Designing a minibinder against a Natrialbaceae thioesterase superfamily protein

The target is a thioesterase superfamily protein from Natrialbaceae. The site spans a helical stretch, neighbouring strands and their loops, and the 74-residue binder meets it mainly with its first two helices. All structures and binding outcomes here come from computer prediction, with nothing measured at the bench.

Target sequence: MTTESIEQQSSFIETFVTRSEYLSWLDVCIEEEGRESVTASLPASEHVFNPAQGTTPAINGGVISSLVDVAGGFAIWTACTDEQIQLTTTDMNVSFLQPARTDLTATAEVVKIGDTIGVAEIVVESASKADPVATGRTTYYIDSDSEQD

Starting binder: DPAEAIGQLMVEVRRRLKALGVPRDDRRRVLHGAQRRLKAAPVDPAAAARYMRDREARLDRMIRELIEEVRAAR

Folding the sequences together gives this model.
């Protein structure tokens, strides 16, 4: 088996996004899938913004948090060799550094992966800015046998 | 399964955009457009099978059209 065969069979995260009504509503797309890393994006559509309240509106923090969570989980998934792995988020920390008003890109990388625990870190950028708009750290329980637990 | 087929096609679109040397911001916009077009396609099983067999030419045409749209919007 070649690396190309494995990559062709690893459409899981794109399929997951397409199958999820929530992620599809956010229009999440996968820009990059690397070794223990993922870059995911979503467009700054009107429905992801907070309402205007006397200032220029910004993207809702929960939308950013959702992107952090899904990108982190996908990064952990790319580090696992078993396509039947189930991931459950057990902790998520997000720091919101500045308002975001343009398309979001989250770059997630694996920090640590063990038998049952994976940790990722995430940096969120807005398309027109050089500095991050948010950073995150996420932890996942890795379940390879969902029948018993 | 339509979601799995779309997922496979999106992996291929991403790969082709990189091979063509499309800049990152343009790749992002093309990927969003490709996802919308693929989700809008009819789900006739016979048509889907033909699409997967002929995907090289169909993806090439869709990608060229989307790149032109992205460039024109600049």
């Amino acid at each position: 088996m070649t690396t190309e065969s494995i990559e062709q069979q690893s459409s899981f995260i794109e399929t997951f996004v397409t199958r999820s009504e929530y992620l599809s509503w956010l229009d999440v797309c996968i820009e990059e899938e690397g070794r223990e890393s993922v870059t995911a994006s979503l467009p700054a559509s009107e429905h992801v913004f907070n309402p205007a309240q006397g200032t220029t509106p910004a993207i809702n923090g929960g939308v950013i948090s959702s992107l952090v969570d899904v990108a982190g989980g996908f990064a952990i998934w790319t580090a696992c060799t078993d396509e039947q792995i189930q991931l459950t988020t057990t902790d998520m920390n997000v720091s919101f550094l500045q308002p975001a008003r343009t398309d979001l890109t989250a770059t997630a990388e694996v920090v640590k992966i063990g038998d049952t625990i994976g940790v990722a870190e995430i940096v969120v950028e807005s398309a027109s800015k050089a500095d991050p708009v948010a950073t995150g750290r996420t932890t996942y329980y890795i379940d390879s046998d969902s029948e018993q637990d | 399964d339509p979601a799995e087929a779309i997922g496979q096609l999106m992996v291929e679109v991403r790969r082709r955009l990189k091979a063509l040397g499309v800049p990152r911001d343009d790749r992002r916009r093309v990927l969003h457009g490709a996802q919308r077009r693929l989700k809008a396609a009819p789900v006739d099983p016979a048509a889907a099978a033909r699409y997967m067999r002929d995907r090289e030419a169909r993806l090439d045409r869709m990608i060229r059209e989307l790149i032109e749209e992205v460039r024109a919007a600049r």

Each design makes one or more swaps in the template, meaning the best binder so far. Swaps are always in the binder, and target residues are labelled as such.

1. Lys18Gln, Arg24Asn and Lys39Ala together make predicted binding weaker. Lys18, in helix 1, forms a salt bridge with target Glu32, which glutamine only brushes. In helix 2, Arg24 grazes target Glu31, while Lys39 rests on target Thr18 and hydrogen-bonds to target Ser24; neither replacement holds a contact. Removing three positive charges beside an acidic surface is a plausible cause, though their shares can't be separated.

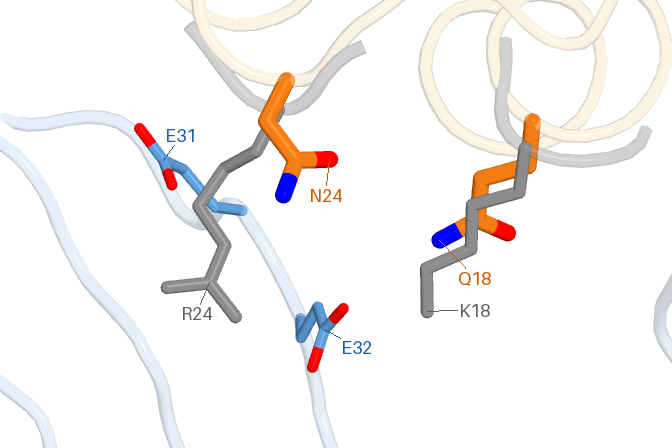
Lys18Gln and Arg24Asn near target Glu31 and Glu32, with old side chains gray, new ones orange and target residues blue. Each close-up shows one of several predicted models, with close polar atoms joined by dashes; some don't hold up in repeat predictions, and the text doesn't count them.

2. As a result of Glu4Leu, Arg14Tyr, Leu31Ala and Lys39Leu, predicted affinity decreases sharply, and the binder has no reliable placement. In the template, Arg14 reaches from helix 1 to pair with target Glu14 and Glu33, and Leu31 in helix 2 lies against target Cys29 and Glu31. Tyrosine lacks the charge, alanine lacks the bulk, and leucine can't make Lys39's hydrogen bond. Glu4 has little contact to lose.

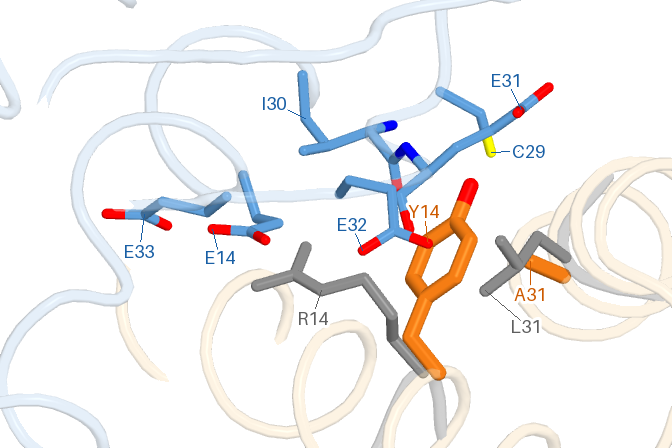
Arg14Tyr and Leu31Ala, overlaid on the template's pose, with target Glu14, Cys29, Glu31 and Glu33.

3. The modelled grip of the Arg14Ile variant loosens drastically, leaving no trustworthy pose. This swap stands alone, so position 14 is responsible. Besides its salt bridges, arginine lies along target Ile30 and Glu31. Short, branched and uncharged, isoleucine presumably offers neither the reach nor a partner for the glutamates.

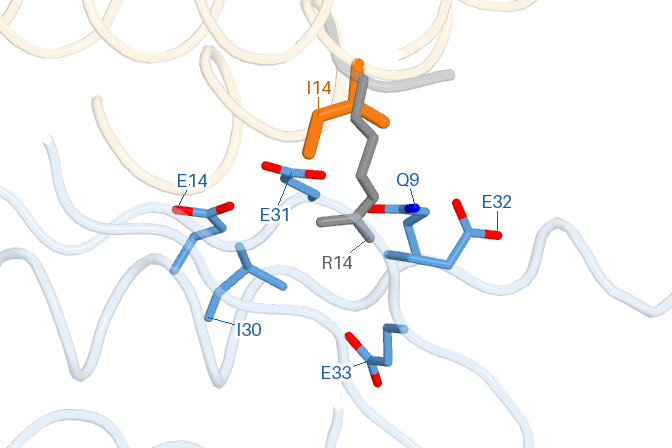
Arg14Ile with target Glu14, Ile30, Glu31 and Glu33.

4. Predicted binding by the Met10Gln, Arg14His, Arg28Glu variant trails the template's by far, with no dependable pose. Met10 in helix 1 normally leans on target Glu14, and Arg28 in helix 2 pairs with target Asp103 beside target Glu31. Glutamate at 28 would face like charges, and the mostly neutral histidine is a poor stand-in for Arg14. Either could be enough.

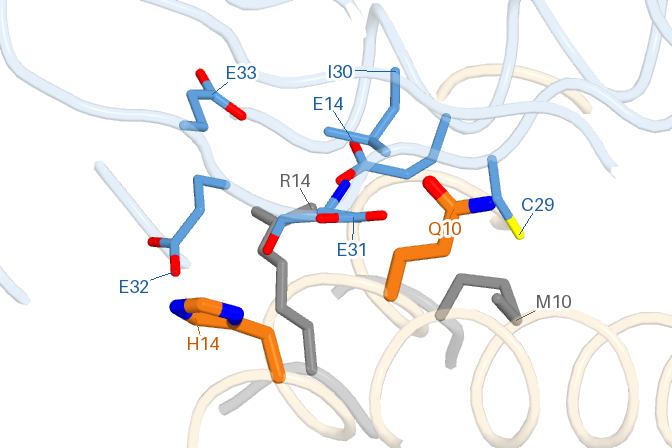
Arg14His and Met10Gln, overlaid on the template's pose, with target Glu14, Cys29, Ile30 and Glu33.

5. If Ile6Ser is made, binding is likely to be poorer. Ile6, early in helix 1, sits against target Thr18, which the smaller serine hardly reaches. Lys39 also shifts, leaving target Thr18 and the Ser24 side chain for the Ser24 backbone and target Asp27. Those new contacts apparently don't make up for the lost packing.

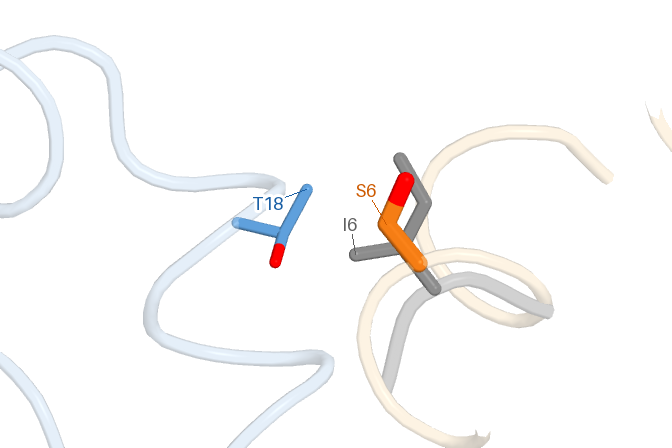
Ile6Ser beside target Thr18.

6. Honestly, the Glu4Trp, Arg14Tyr, Lys39Ser mutant looks like a big step backward in the prediction, which can't place it with confidence. Arg14's charge is gone again, serine is probably too short for Lys39's contacts, and tryptophan adds bulk where Glu4 only skims the target. Losing Arg14 is the leading suspect, given design 3.

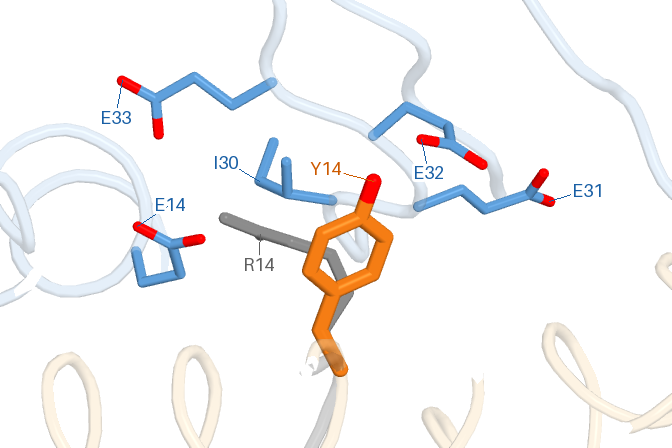
Arg14Tyr, overlaid on the template's pose, with target Glu14, Ile30 and Glu33.

7. Glu4Asn, Val11Asn, Arg14Leu and Gln35Arg make predicted binding much weaker, and no convincing pose emerges. In the template, Val11 in helix 1 nestles against target Ser11 and Glu14, while Gln35 in helix 2 hydrogen-bonds to the backbone of target Val28. Since leucine can't make Arg14's salt bridges, this result says little about the other swaps.

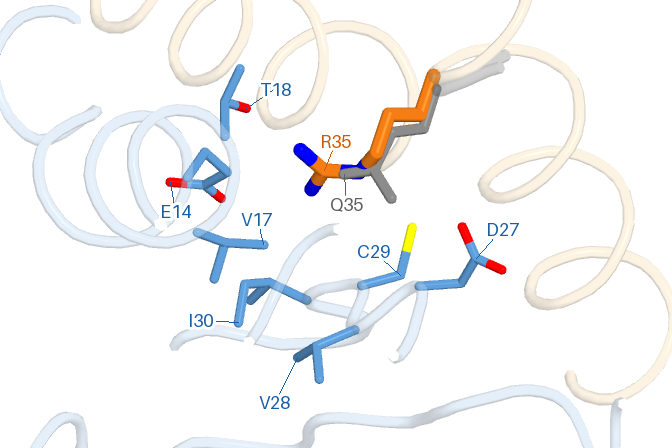
Gln35Arg, overlaid on the template's pose, with target Glu14, Thr18, Val28 and Cys29.

8. As a result of Arg15Asn, predicted affinity increases, and this becomes the template. Neither residue holds a steady target contact from this helix 1 position, and Lys39 actually loses its packing on target Thr18. The contacts don't explain the gain.

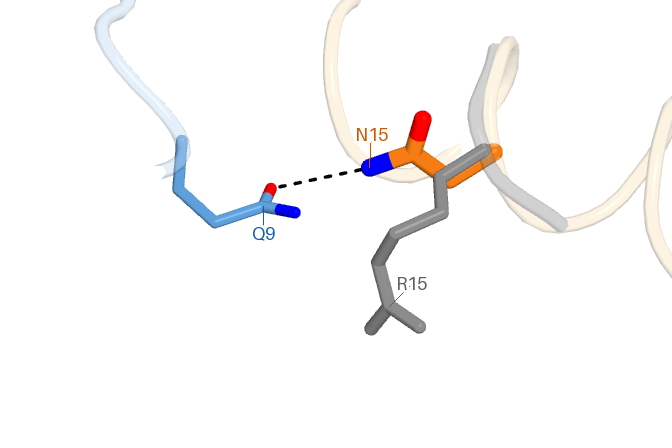
Arg15Asn near target Gln9.

9. The computed grip of the Arg14Glu variant loosens severely, with no credible pose. In this template, Arg14 pairs with target Glu14 and hydrogen-bonds to the backbone of target Ile30. Glutamate can do neither and is likely repelled by the surrounding acids.

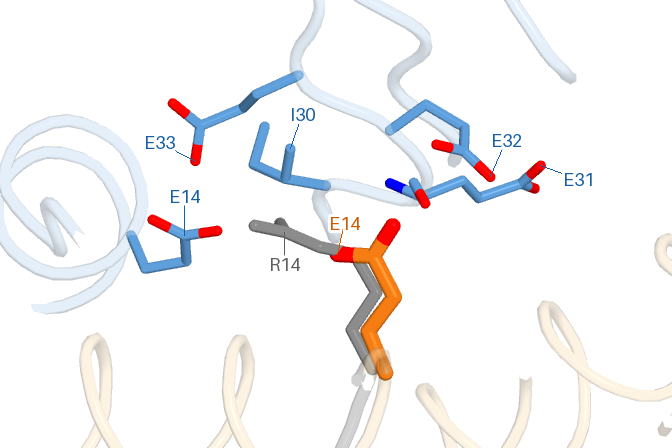
Arg14Glu, overlaid on the template's pose, with target Glu14, Ile30, Glu31 and Glu33.

10. Predicted binding by the Ile6Pro variant falls far behind the template's. Proline still touches target Thr18, but binder Asp1 loses its salt bridge to target Arg19, and binder Ala3 comes away from target Thr18 and Arg19. Proline lacks the backbone NH that a helix uses, so it probably distorts the start of helix 1.

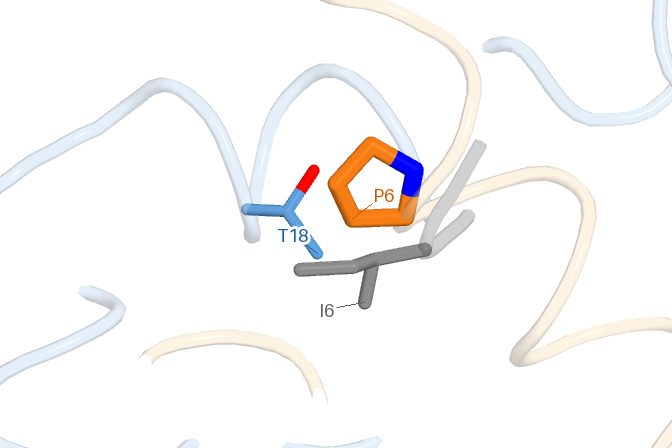
Ile6Pro beside target Thr18.

11. If Gly7Asn is made, binding is likely to be far poorer, and the pose becomes uncertain. Gly7 in helix 1 lightly touches target Ser11, Glu14, Thr15 and Thr18. Such light contact can mislead: the helix may pass so close that there is no room for asparagine.

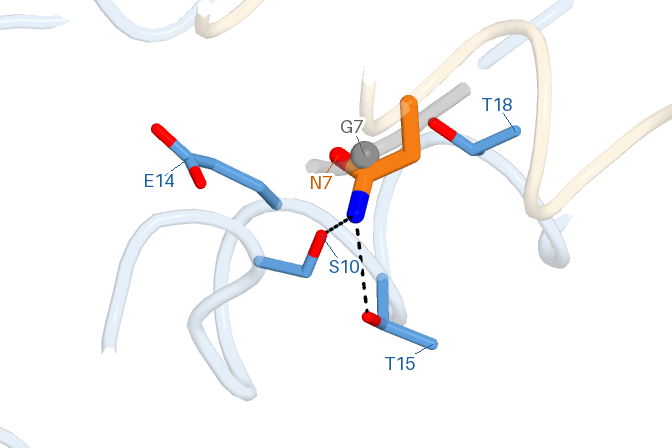
Gly7Asn with target Ser10, Glu14, Thr15 and Thr18.

12. The Gln35Arg, Pro42Leu, Arg53Ala mutant looks like an improvement in the prediction and becomes the template. Gln35 touches target Val28 and Cys29, whereas arginine reaches the target's helix, pairing with Glu14, lying on Val17 and hydrogen-bonding to Thr18 and the Glu14 backbone. Binder Arg28 meanwhile loses target Asp103. Positions 42 (loop) and 53 (helix 3) hold no target contact before or after, so Arg35 is the likeliest contributor, though it isn't tested alone. It also appears in design 7, where losing Arg14 may mask any benefit.

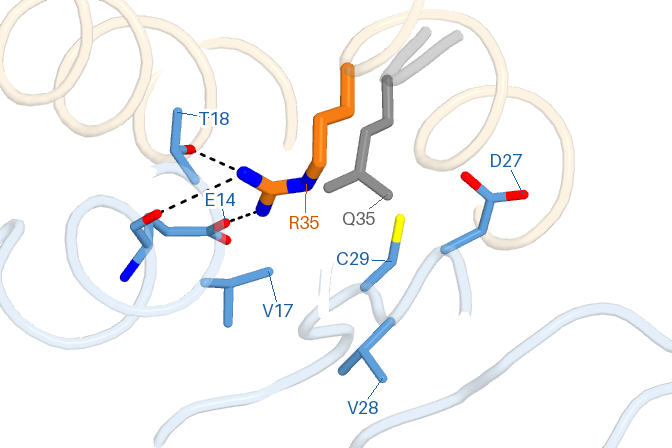
Gln35Arg with target Glu14, Val17, Thr18, Val28 and Cys29.

13. Leu20Met, His32Lys, Asp44Thr and Tyr51Phe make predicted binding stronger, and all four carry forward. His32 in helix 2 touches target Cys29, Leu42 and Pro43 and hydrogen-bonds to target Ser41 and the Asp27 backbone. Lysine trades all that for packing and a salt bridge with target Asp27, while binder Lys18 gains a hydrogen bond to the target Glu31 backbone. Charge pairing may be worth more here than breadth of contact, but the other three swaps, none steadily touching the target, could help through the fold.

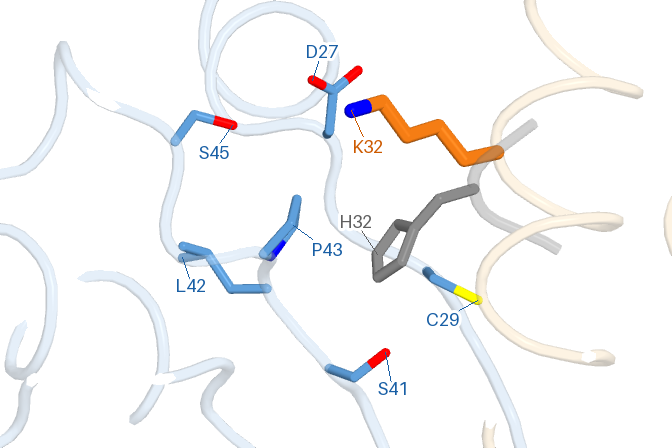
His32Lys with target Asp27, Cys29, Ser41, Leu42 and Pro43.

14. As a result of Ile6Asn, predicted affinity decreases steeply. Asparagine still meets target Thr18, yet binder Lys39 lets go of target Thr18 and Ser24, and binder Arg28 stops packing against target Glu31. Serine, proline and asparagine all suit a helix less well than isoleucine, which suggests that position 6 helps seat the binder beyond simply touching the target.

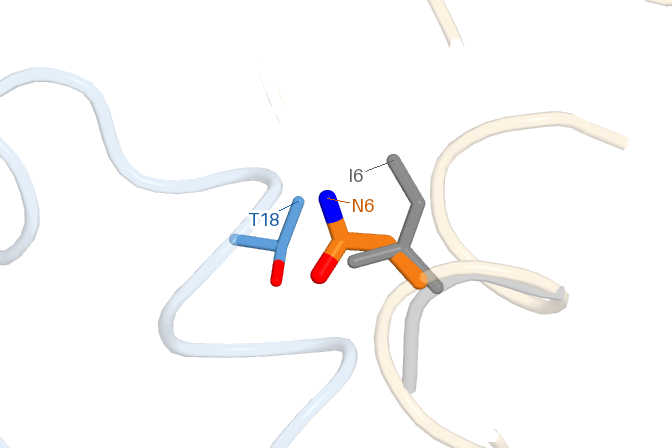
Ile6Asn beside target Thr18.

15. The modelled grip of the Asn15Ser, Arg27Glu, Lys32Asp, Arg36Glu variant loosens greatly, and no reliable pose remains. In the template, Lys32 and Arg36 both pair with target Asp27, Arg27 grazes target Glu32, and Asn15 now hydrogen-bonds to target Gln9. Three charge reversals along helix 2 likely turn attraction into repulsion, though no one swap can be singled out.

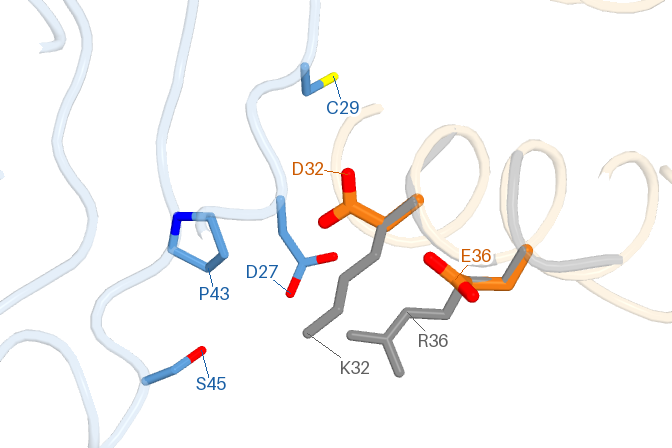
Lys32Asp and Arg36Glu, overlaid on the template's pose, with target Asp27, Cys29, Pro43 and Ser45.

16. Predicted binding by the Arg14Lys variant trails the template's. Lysine keeps the salt bridge to target Glu14 and hydrogen-bonds to the target Ile30 backbone, but gives up the bridge to target Glu33 and the packing along that strand. The setback is smaller than with isoleucine or glutamate, so charge seems to do much of the work, with arginine's broader tip better able to span both glutamates.

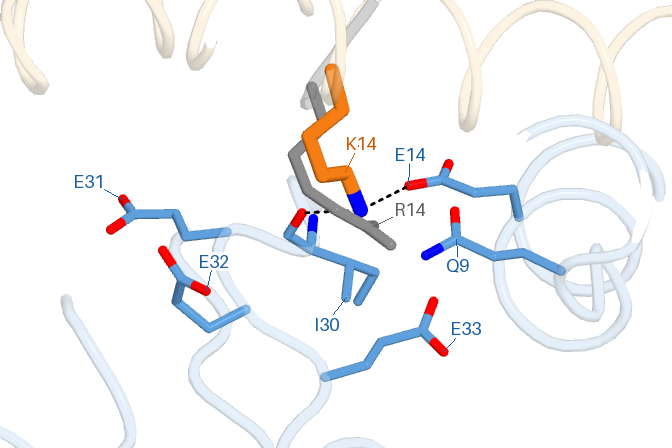
Arg14Lys with target Glu14, Ile30, Glu31 and Glu33.

17. If Asn15Thr is made, binding is likely to be comparable, and the template stays. Threonine drops Asn15's hydrogen bond to target Gln9 with no clear penalty, so that bond appears dispensable.

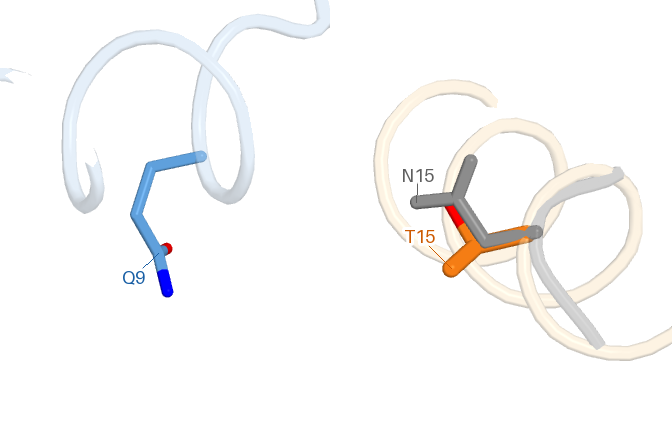
Asn15Thr near target Gln9.

The best binder is design 13, with a confidently modelled interface and far better predicted binding than the start. It carries Arg15Asn, Leu20Met, His32Lys, Gln35Arg, Pro42Leu, Asp44Thr, Tyr51Phe and Arg53Ala.

Final binder: DPAEAIGQLMVEVRNRLKAMGVPRDDRRRVLKGARRRLKAALVTPAAAARFMADREARLDRMIRELIEEVRAAR

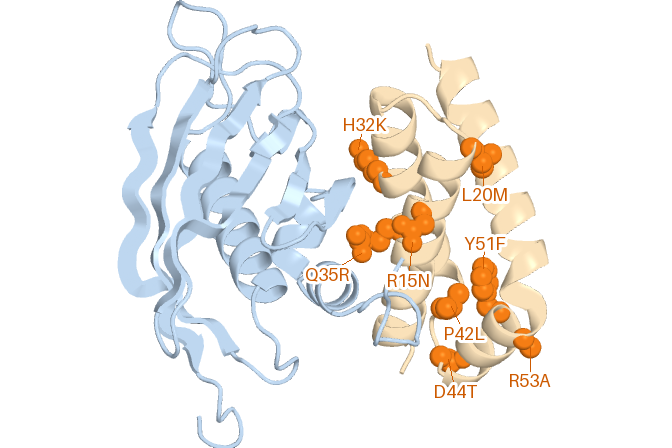
The whole final complex, with the target pale blue, the binder pale orange and side chains that differ from the start as orange spheres.

For this target, the predictions favor long, positive side chains aimed at its acids. The clearest case is binder Arg14, between target Glu14 and Glu33. Evidence from grouped swaps also supports binder Arg35 at target Glu14, Lys32 and Arg36 at target Asp27, Lys18, Arg24 and Arg28 around target Glu31 and Glu32, and Lys39 at target Thr18 and Ser24. Positive charge isn't favored everywhere, since binder position 15 does better with asparagine than arginine, and threonine serves about as well.

The predictions also favor keeping the binder's hydrophobic Ile6 against target Thr18 and its tiny Gly7 next door. They argue against replacing Arg14, even with lysine, putting polar residues or proline at 6, adding bulk at 7, or turning the contact face of helix 2 acidic.